The starting design is a 65-residue minibinder that lays its second and third helices against a mostly helical face of the bacterial UPF0234 protein CMF80_05535. No assay was run, so the structures and all effects on binding are a model's predictions.

Target: MPSFDIENTIDIQEIDNAVNTVKRDIATRYDFKGTESTIELNKTDLKIKIQTDTEYKLQAIIDMLENRSISRKISVKTYKYNSIEKASGNSVRQNVDLQSGISKETCKKINAFIKTLKLKVNSQIIGDKLRVSAKKIDDLQNIIQMVKEQNFEIPLQFVNMKK

Starting binder: SRERAYRASIEYVKELLRGEPTEEDLQRAYVIFRKMRKQGAPEEFLIEFSELLGRLNELVAELQQ

The two are predicted to dock like this:
């Protein structure tokens, strides 16, 4: 039976490349000269930690991260920004989670959305991804387009199309 | 059309790259980029603008040395 998978995979090396480019940007800009500004990727925890002097500079670092990510074709929906925290010396810190995989809650939302389309399809949650099957490949293509248009809060890839 | 506006924004940054852009010019370009993203500009425009913006950042830094 025709099927495809809905998943969210990240390319950690490309994210690392984007982060390293942002480190260079920070090191070369005059508005950051003399500041204690850092951006660090933890590949094990899938987290980016940003620390700098002010919320204004924090936003500038986020702008650089998102710019360098987009130029590498990394979806900025990958980045979940946690609350800004105050650190000693009036500095600010922000942790950014890299959203890898699809949470059970988001899987249920996608599954419920697919059911509203009233197509003859089966959608099954498998771990951190979904498998969608139907008798007609055209119905699968329609589902892919409609899920893309729904603009879910994480990046989604539609892979493993089988006849 | 919005597509004409996106192309005009791209040409604006290209013109900055031909001159001696300031930090204020760089900040204005970032504001334009955020507006394009918020409006849902097509990915191709976002990628092209982001590449030019990276080059603009590097040129501004070089000119300040």
């Amino acid at each position: 039976m025709p099927s495809f998978d809905i998943e969210n995979t990240i390319d950690i090396q490309e994210i690392d490349n984007a982060v390293n480019t942002v480190k260079r940007d920070i090191a070369t800009r005059y508005d950051f000269k003399g500041t204690e500004s850092t951006i660090e990727l933890n590949k094990t925890d899938l987290k980016i930690k940003i620390q700098t002097d002010t919320e204004y500079k924090l936003q500038a670092i986020i702008d650089m991260l998102e710019n360098r990510s987009i130029s590498r074709k990394i979806s900025v929906k990958t980045y979940k920004y946690n609350s800004i925290e105050k650190a000693s010396g009036n500095s600010v810190r922000q942790n950014v989670d890299l959203q890898s995989g699809i949470s059970k809650e988001t899987c249920k939302k996608i599954n419920a959305f697919i059911k509203t389309l009233k197509l003859k399809v089966n959608s099954q949650i498998i771990g951190d991804k979904l498998r969608v099957s139907a008798k007609k490949i055209d119905d699968l293509q329609n589902i892919i387009q409609m899920v893309k248009e729904q603009n879910f809060e994480i990046p989604l890839q539609f892979v493993n199309m089988k006849k | 059309s919005r597509e004409r506006a996106y192309r005009a924004s791209i040409e604006y940054v290209k013109e900055l790259l031909r001159g001696e852009p300031t930090e204020e010019d760089l900040q204005r370009a970032y504001v334009i980029f955020r507006k394009m993203r918020k409006q849902g500009a097509p990915e191709e425009f976002l990628i092209e603008f982001s590449e030019l913006l990276g080059r603009l950042n590097e040129l501004v830094a070089e000119l300040q040395q």

On binder helix 2, Y30 rests on target D63 and F33 on target N67 and I70, while R34 and R37 form salt bridges with target D63 and E66. Helix 3 runs from I47, against target K73, past S50 and L53 near target N67, to N57, which hydrogen-bonds to target D25 and R29. All changes below are in the binder.

## Mutant 1: S50A+L53I

The predicted effect of S50A+L53I on binding is positive. Both positions are on helix 3. Alanine gives up serine's hydrogen bond to the target S71 backbone, but keeps the backbone bond to target N67 and nestles against N67, I70 and S71. I53 leans on N67 as leucine did, and binder Y30 now reaches it too. Snugger packing may outweigh the lost bond, though neither change can be credited alone. This becomes the running best.

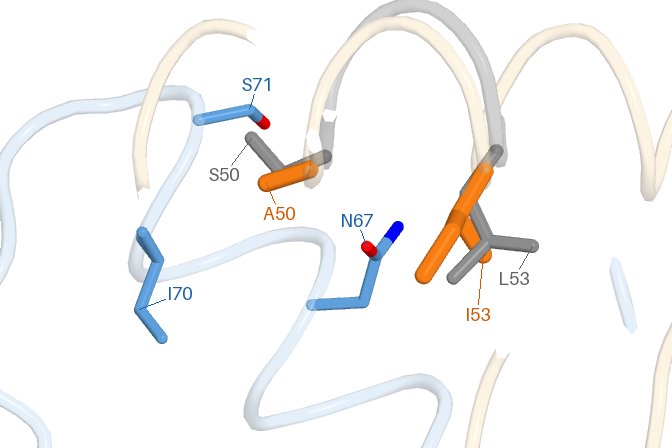
S50A+L53I beside target N67, I70 and S71, with old side chains gray, new ones orange and target residues blue. Throughout, dashed lines are the polar contacts of just the one model drawn; only those that persist from model to model count as bonds in the text.

## Mutant 2: E23K+N57K

Tried E23K+N57K; binding drops sharply, per the model. No reliable pose emerges. E23, on helix 2, sits near the like-charged target D31, so lysine looks reasonable there. K57, however, would replace a neutral hydrogen-bonding amide with a positive charge beside target R29. That is a plausible culprit, but the pair can't be separated. Neither is kept.

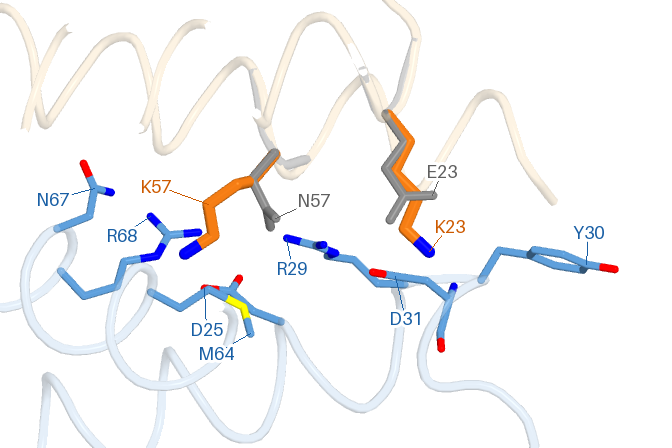
E23K+N57K overlaid on the earlier pose, near target D25, R29 and D31.

## Mutant 3: I47V+N57Q

If I47V+N57Q is introduced, binding is expected to improve. The smaller V47 still touches target K73. Q57 preserves the hydrogen bonds to target D25 and R29 and now packs against both, plus target M64, while binder E23 eases off target D31. The longer amide plausibly fills this spot better, although valine may contribute. Both changes join the running best.

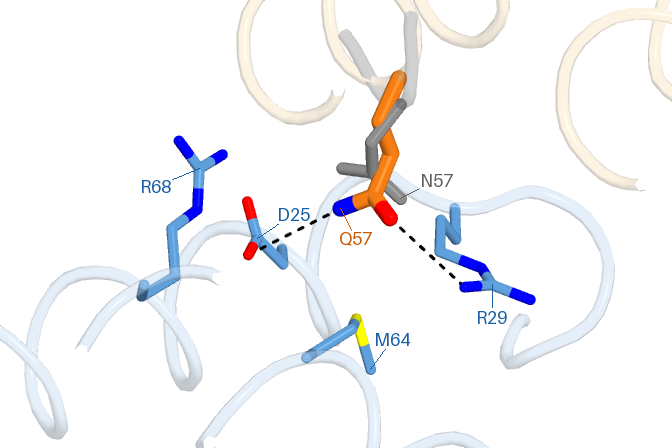
N57Q among target D25, R29, M64 and R68.

## Mutant 4: F33Y+R37M

Here is the model's call for F33Y+R37M: binding is far down. The binder has no convincing placement. Both original helix 2 residues cover target I70. Methionine cannot replace arginine's salt bridge to target E66, and tyrosine adds a hydroxyl that may lack room or a partner. Either could be costly, and both are dropped.

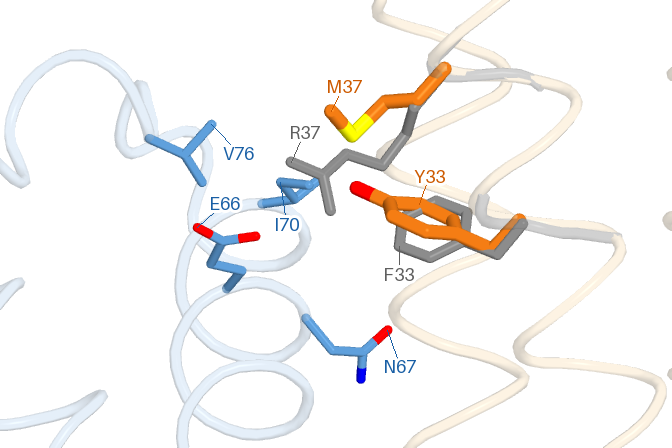
F33Y+R37M overlaid on the earlier pose, near target E66, N67 and I70.

## Mutant 5: V47I+Q57E

The computed effect of V47I+Q57E on binding is strongly negative. The pose becomes uncertain. Earlier designs accommodated I47 against target K73, so suspicion falls on E57. Glutamate has glutamine's shape but cannot donate a hydrogen bond, and it brings negative charge up to target D25. V47 and Q57 stay.

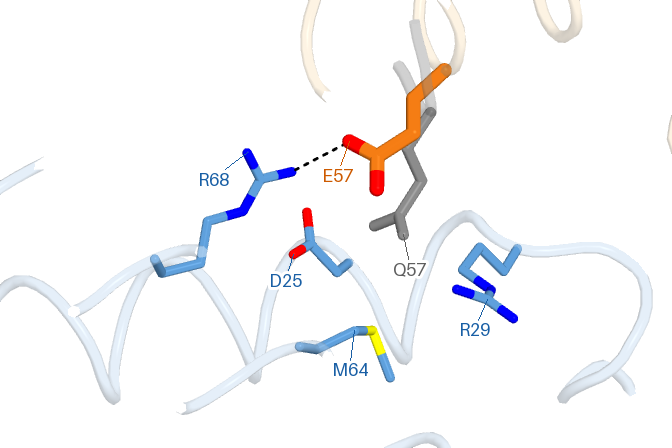
Q57E with target D25, R29, M64 and R68.

## Mutant 6: E23R+A50L

Tried E23R+A50L; predicted binding falls steeply. The model finds no dependable pose. A50 lies close against target N67, I70 and S71, where leucine probably won't fit. R23 could pair with target D31 but might also be repelled by target R29, so its role is unresolved. The running best stands.

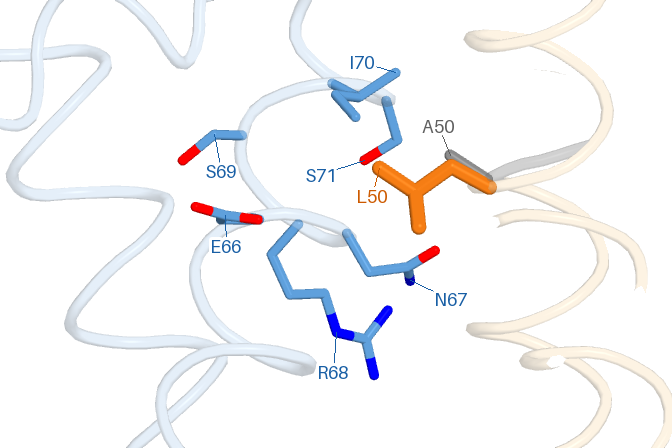
A50L overlaid on the earlier pose, against target N67, I70 and S71.

## Mutant 7: I53Q+A61Y

If I53Q+A61Y goes in, binding is predicted to weaken. Q53 still packs against target N67 and adds a hydrogen bond to it. Farther along helix 3, Y61 trades alanine's contact with target T28 for packing on target R29 and Y30 and hydrogen bonds to R29 and D31. These richer contacts don't explain the loss, though new polar bonds may fail to repay the cost of shedding water. Neither change is retained.

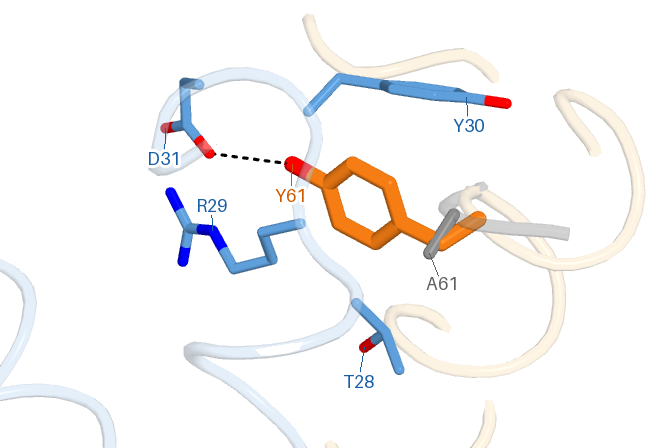
A61Y near target T28, R29, Y30 and D31.

## Mutant 8: E43D+Q64H

The computed call for E43D+Q64H is that binding is flat. These positions lie at opposite ends of helix 3. E43 only grazes target K73, and the shorter aspartate makes no lasting contact. H64 settles against target Y30, which glutamine merely brushes. Both sites seem peripheral, and the running best is unchanged.

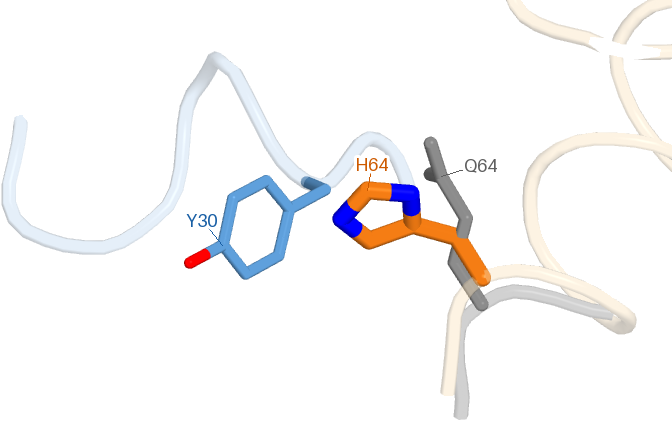
Q64H next to target Y30.

## Mutant 9: A50P

The effect of A50P on predicted binding is heavily negative. Proline retains the backbone bond to target N67 and the contact with target I70, but stops packing against N67 and S71. Binder F33 also loses N67 and V47 loses target K73, although binder Y30 picks up target M64. Proline likely distorts helix 3 and unsettles its neighbors. Alanine stays.

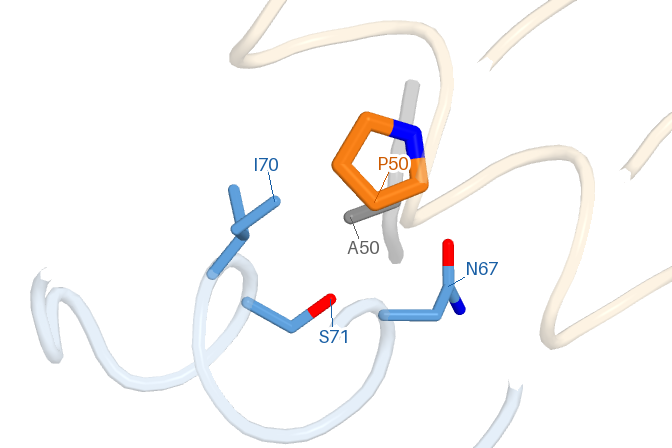
A50P beside target N67, I70 and S71.

## Mutant 10: A50Y+E58D

Tried A50Y+E58D; modelled binding is much weaker. No trustworthy complex forms. Tyrosine would force a ring into alanine's narrow space by target N67, I70 and S71. Shortening E58, also on helix 3, could strain its salt bridge to target R68 while leaving an acid near target D25. Both are discarded.

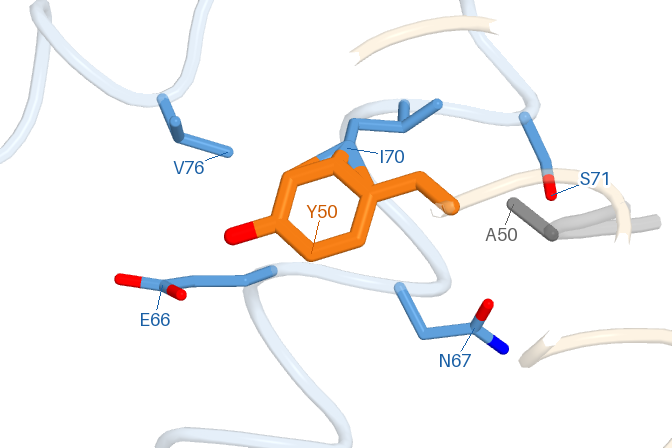
A50Y with target E66, N67, I70 and S71.

## Mutant 11: A50G+E51A

With A50G+E51A introduced, the model expects binding to weaken. Glycine keeps only the backbone bond to target N67. Position 51 stays marginal, brushing N67 instead of target S71. Binder I53 loses N67 and E58 loses its bridge to target R68, while helix 2 gains contacts with target D31, Y56 and Q59. Removing the methyl at 50 may let the binder shift, though E51A could share the blame. Neither carries forward.

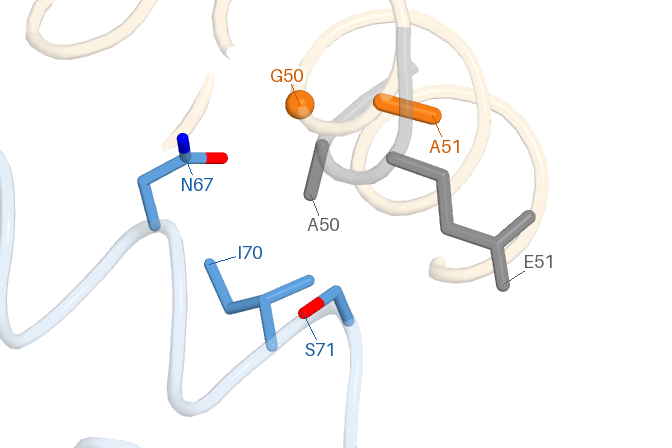
A50G+E51A near target N67, I70 and S71.

## Mutant 12: A50Y+E58R

The model's call for A50Y+E58R: binding is way down. The placement is unreliable. Arginine at 58 might suit target D25, but it replaces the salt bridge to target R68 with like charges. Since tyrosine fares badly with either partner at 58, crowding at 50 is the simplest explanation. The running best remains.

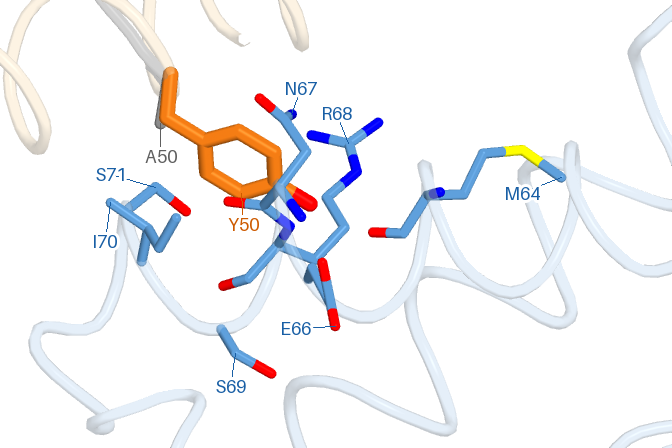
A50Y overlaid on the earlier pose, by target N67, I70 and S71.

## Mutant 13: A50F

The modelled effect of A50F on binding is severely negative. With no second change involved, the ring alone is enough to cost the binder a well-defined pose. This supports the idea that target N67, I70 and S71 leave room for only a small side chain, and that bulk also hurt the leucine and tyrosine mutants. A50 is kept.

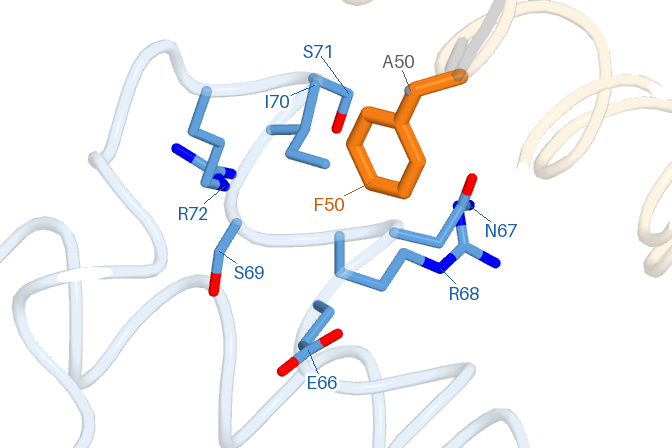
A50F overlaid on the earlier pose, facing target N67, I70 and S71.

## Mutant 14: E43R

Tried E43R; binding drops a long way, per the model. Where glutamate skims target K73, arginine forms a salt bridge with target E66 and lies against target Y81, but in a different pose. It may compete with binder R37 for E66, drawing the binder out of position. An attractive new contact can evidently accompany a poorer overall fit. E43 stays.

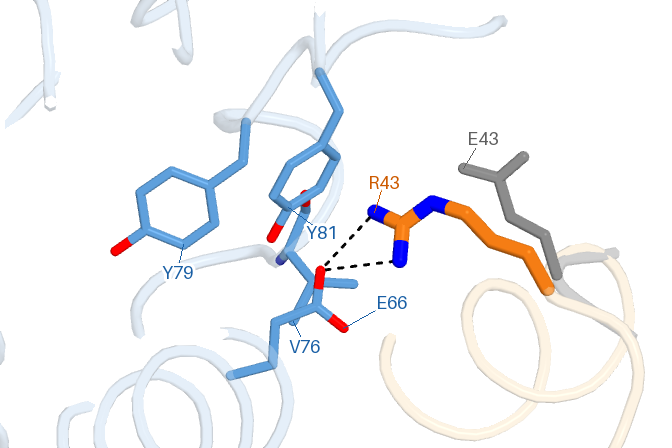
E43R near target E66 and Y81, with the old binder overlaid on the new pose.

## Mutant 15: A50G+Q57D

If A50G+Q57D is introduced, predicted binding weakens greatly. The model cannot place the binder with confidence. Glycine removes the methyl facing target I70 and S71, while aspartate is shorter than glutamine and puts an acid beside target D25. The earlier glycine mutant held a pose, which hints that D57 adds damage. Both are rejected.

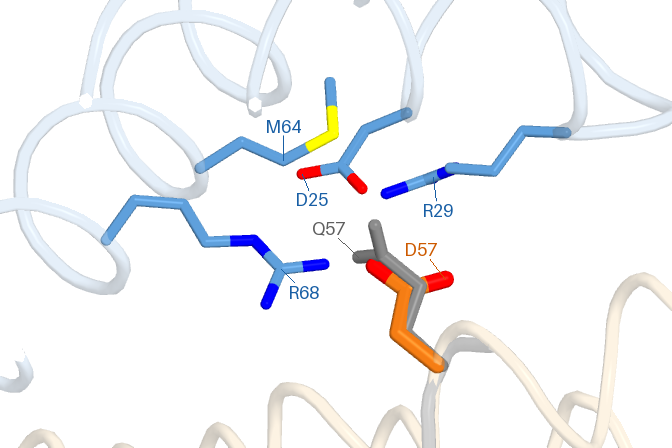
Q57D overlaid on the earlier pose, near target D25, R29 and M64.

## Mutant 16: E23F

Here is the predicted call for E23F: binding is up. Glutamate puts a negative charge close to target D31, whereas phenylalanine packs against both D31 and target R29. This single change likely helps by removing repulsion and adding a broad surface for those side chains to rest on. It enters the running best.

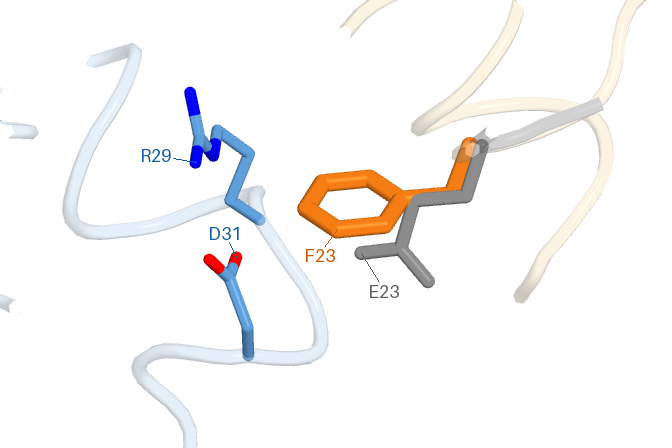
E23F against target R29 and D31.

## What this target wants

The best design overall carries E23F+I47V+S50A+L53I+N57Q. It is predicted to bind far better than the start, with a confidently modelled interface.

Final binder: SRERAYRASIEYVKELLRGEPTFEDLQRAYVIFRKMRKQGAPEEFLVEFAELIGRLQELVAELQQ

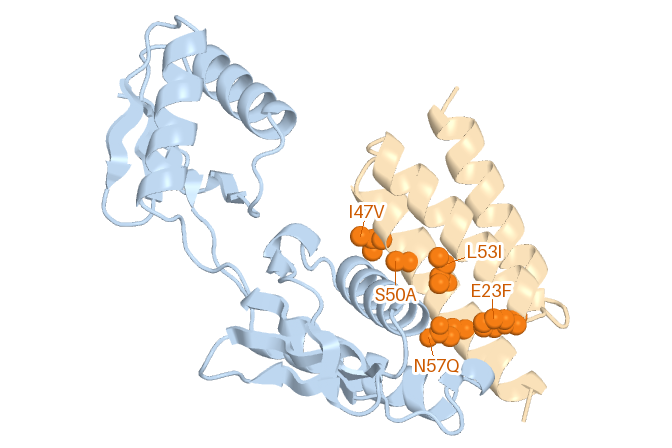
The final complex, with the target pale blue, the binder pale orange and side chains that differ from the start as orange spheres.

The predictions favor a small, helix-friendly alanine at binder position 50, against target N67, I70 and S71. Around it, V47 meets target S71 and K73, and I53 meets N67. At 57 they favor a neutral amide, with glutamine bonding to target D25 and R29 and reaching M64. At 23 they favor an uncharged aromatic over target R29 and D31.

The favored design also retains binder Y30 over target D63 and N67, F33 over I70, and salt bridges from binder R34, R37 and E58 to target D63, E66 and R68, respectively, although none is tested alone. At the edge, binder A61 touches target T28 and Q64 touches target Y30.

The clearest things to avoid are a bulky ring or proline at 50 and arginine at 43. Glycine or leucine at 50 and either charge at 57 also look unfavorable, though that evidence comes only from paired changes.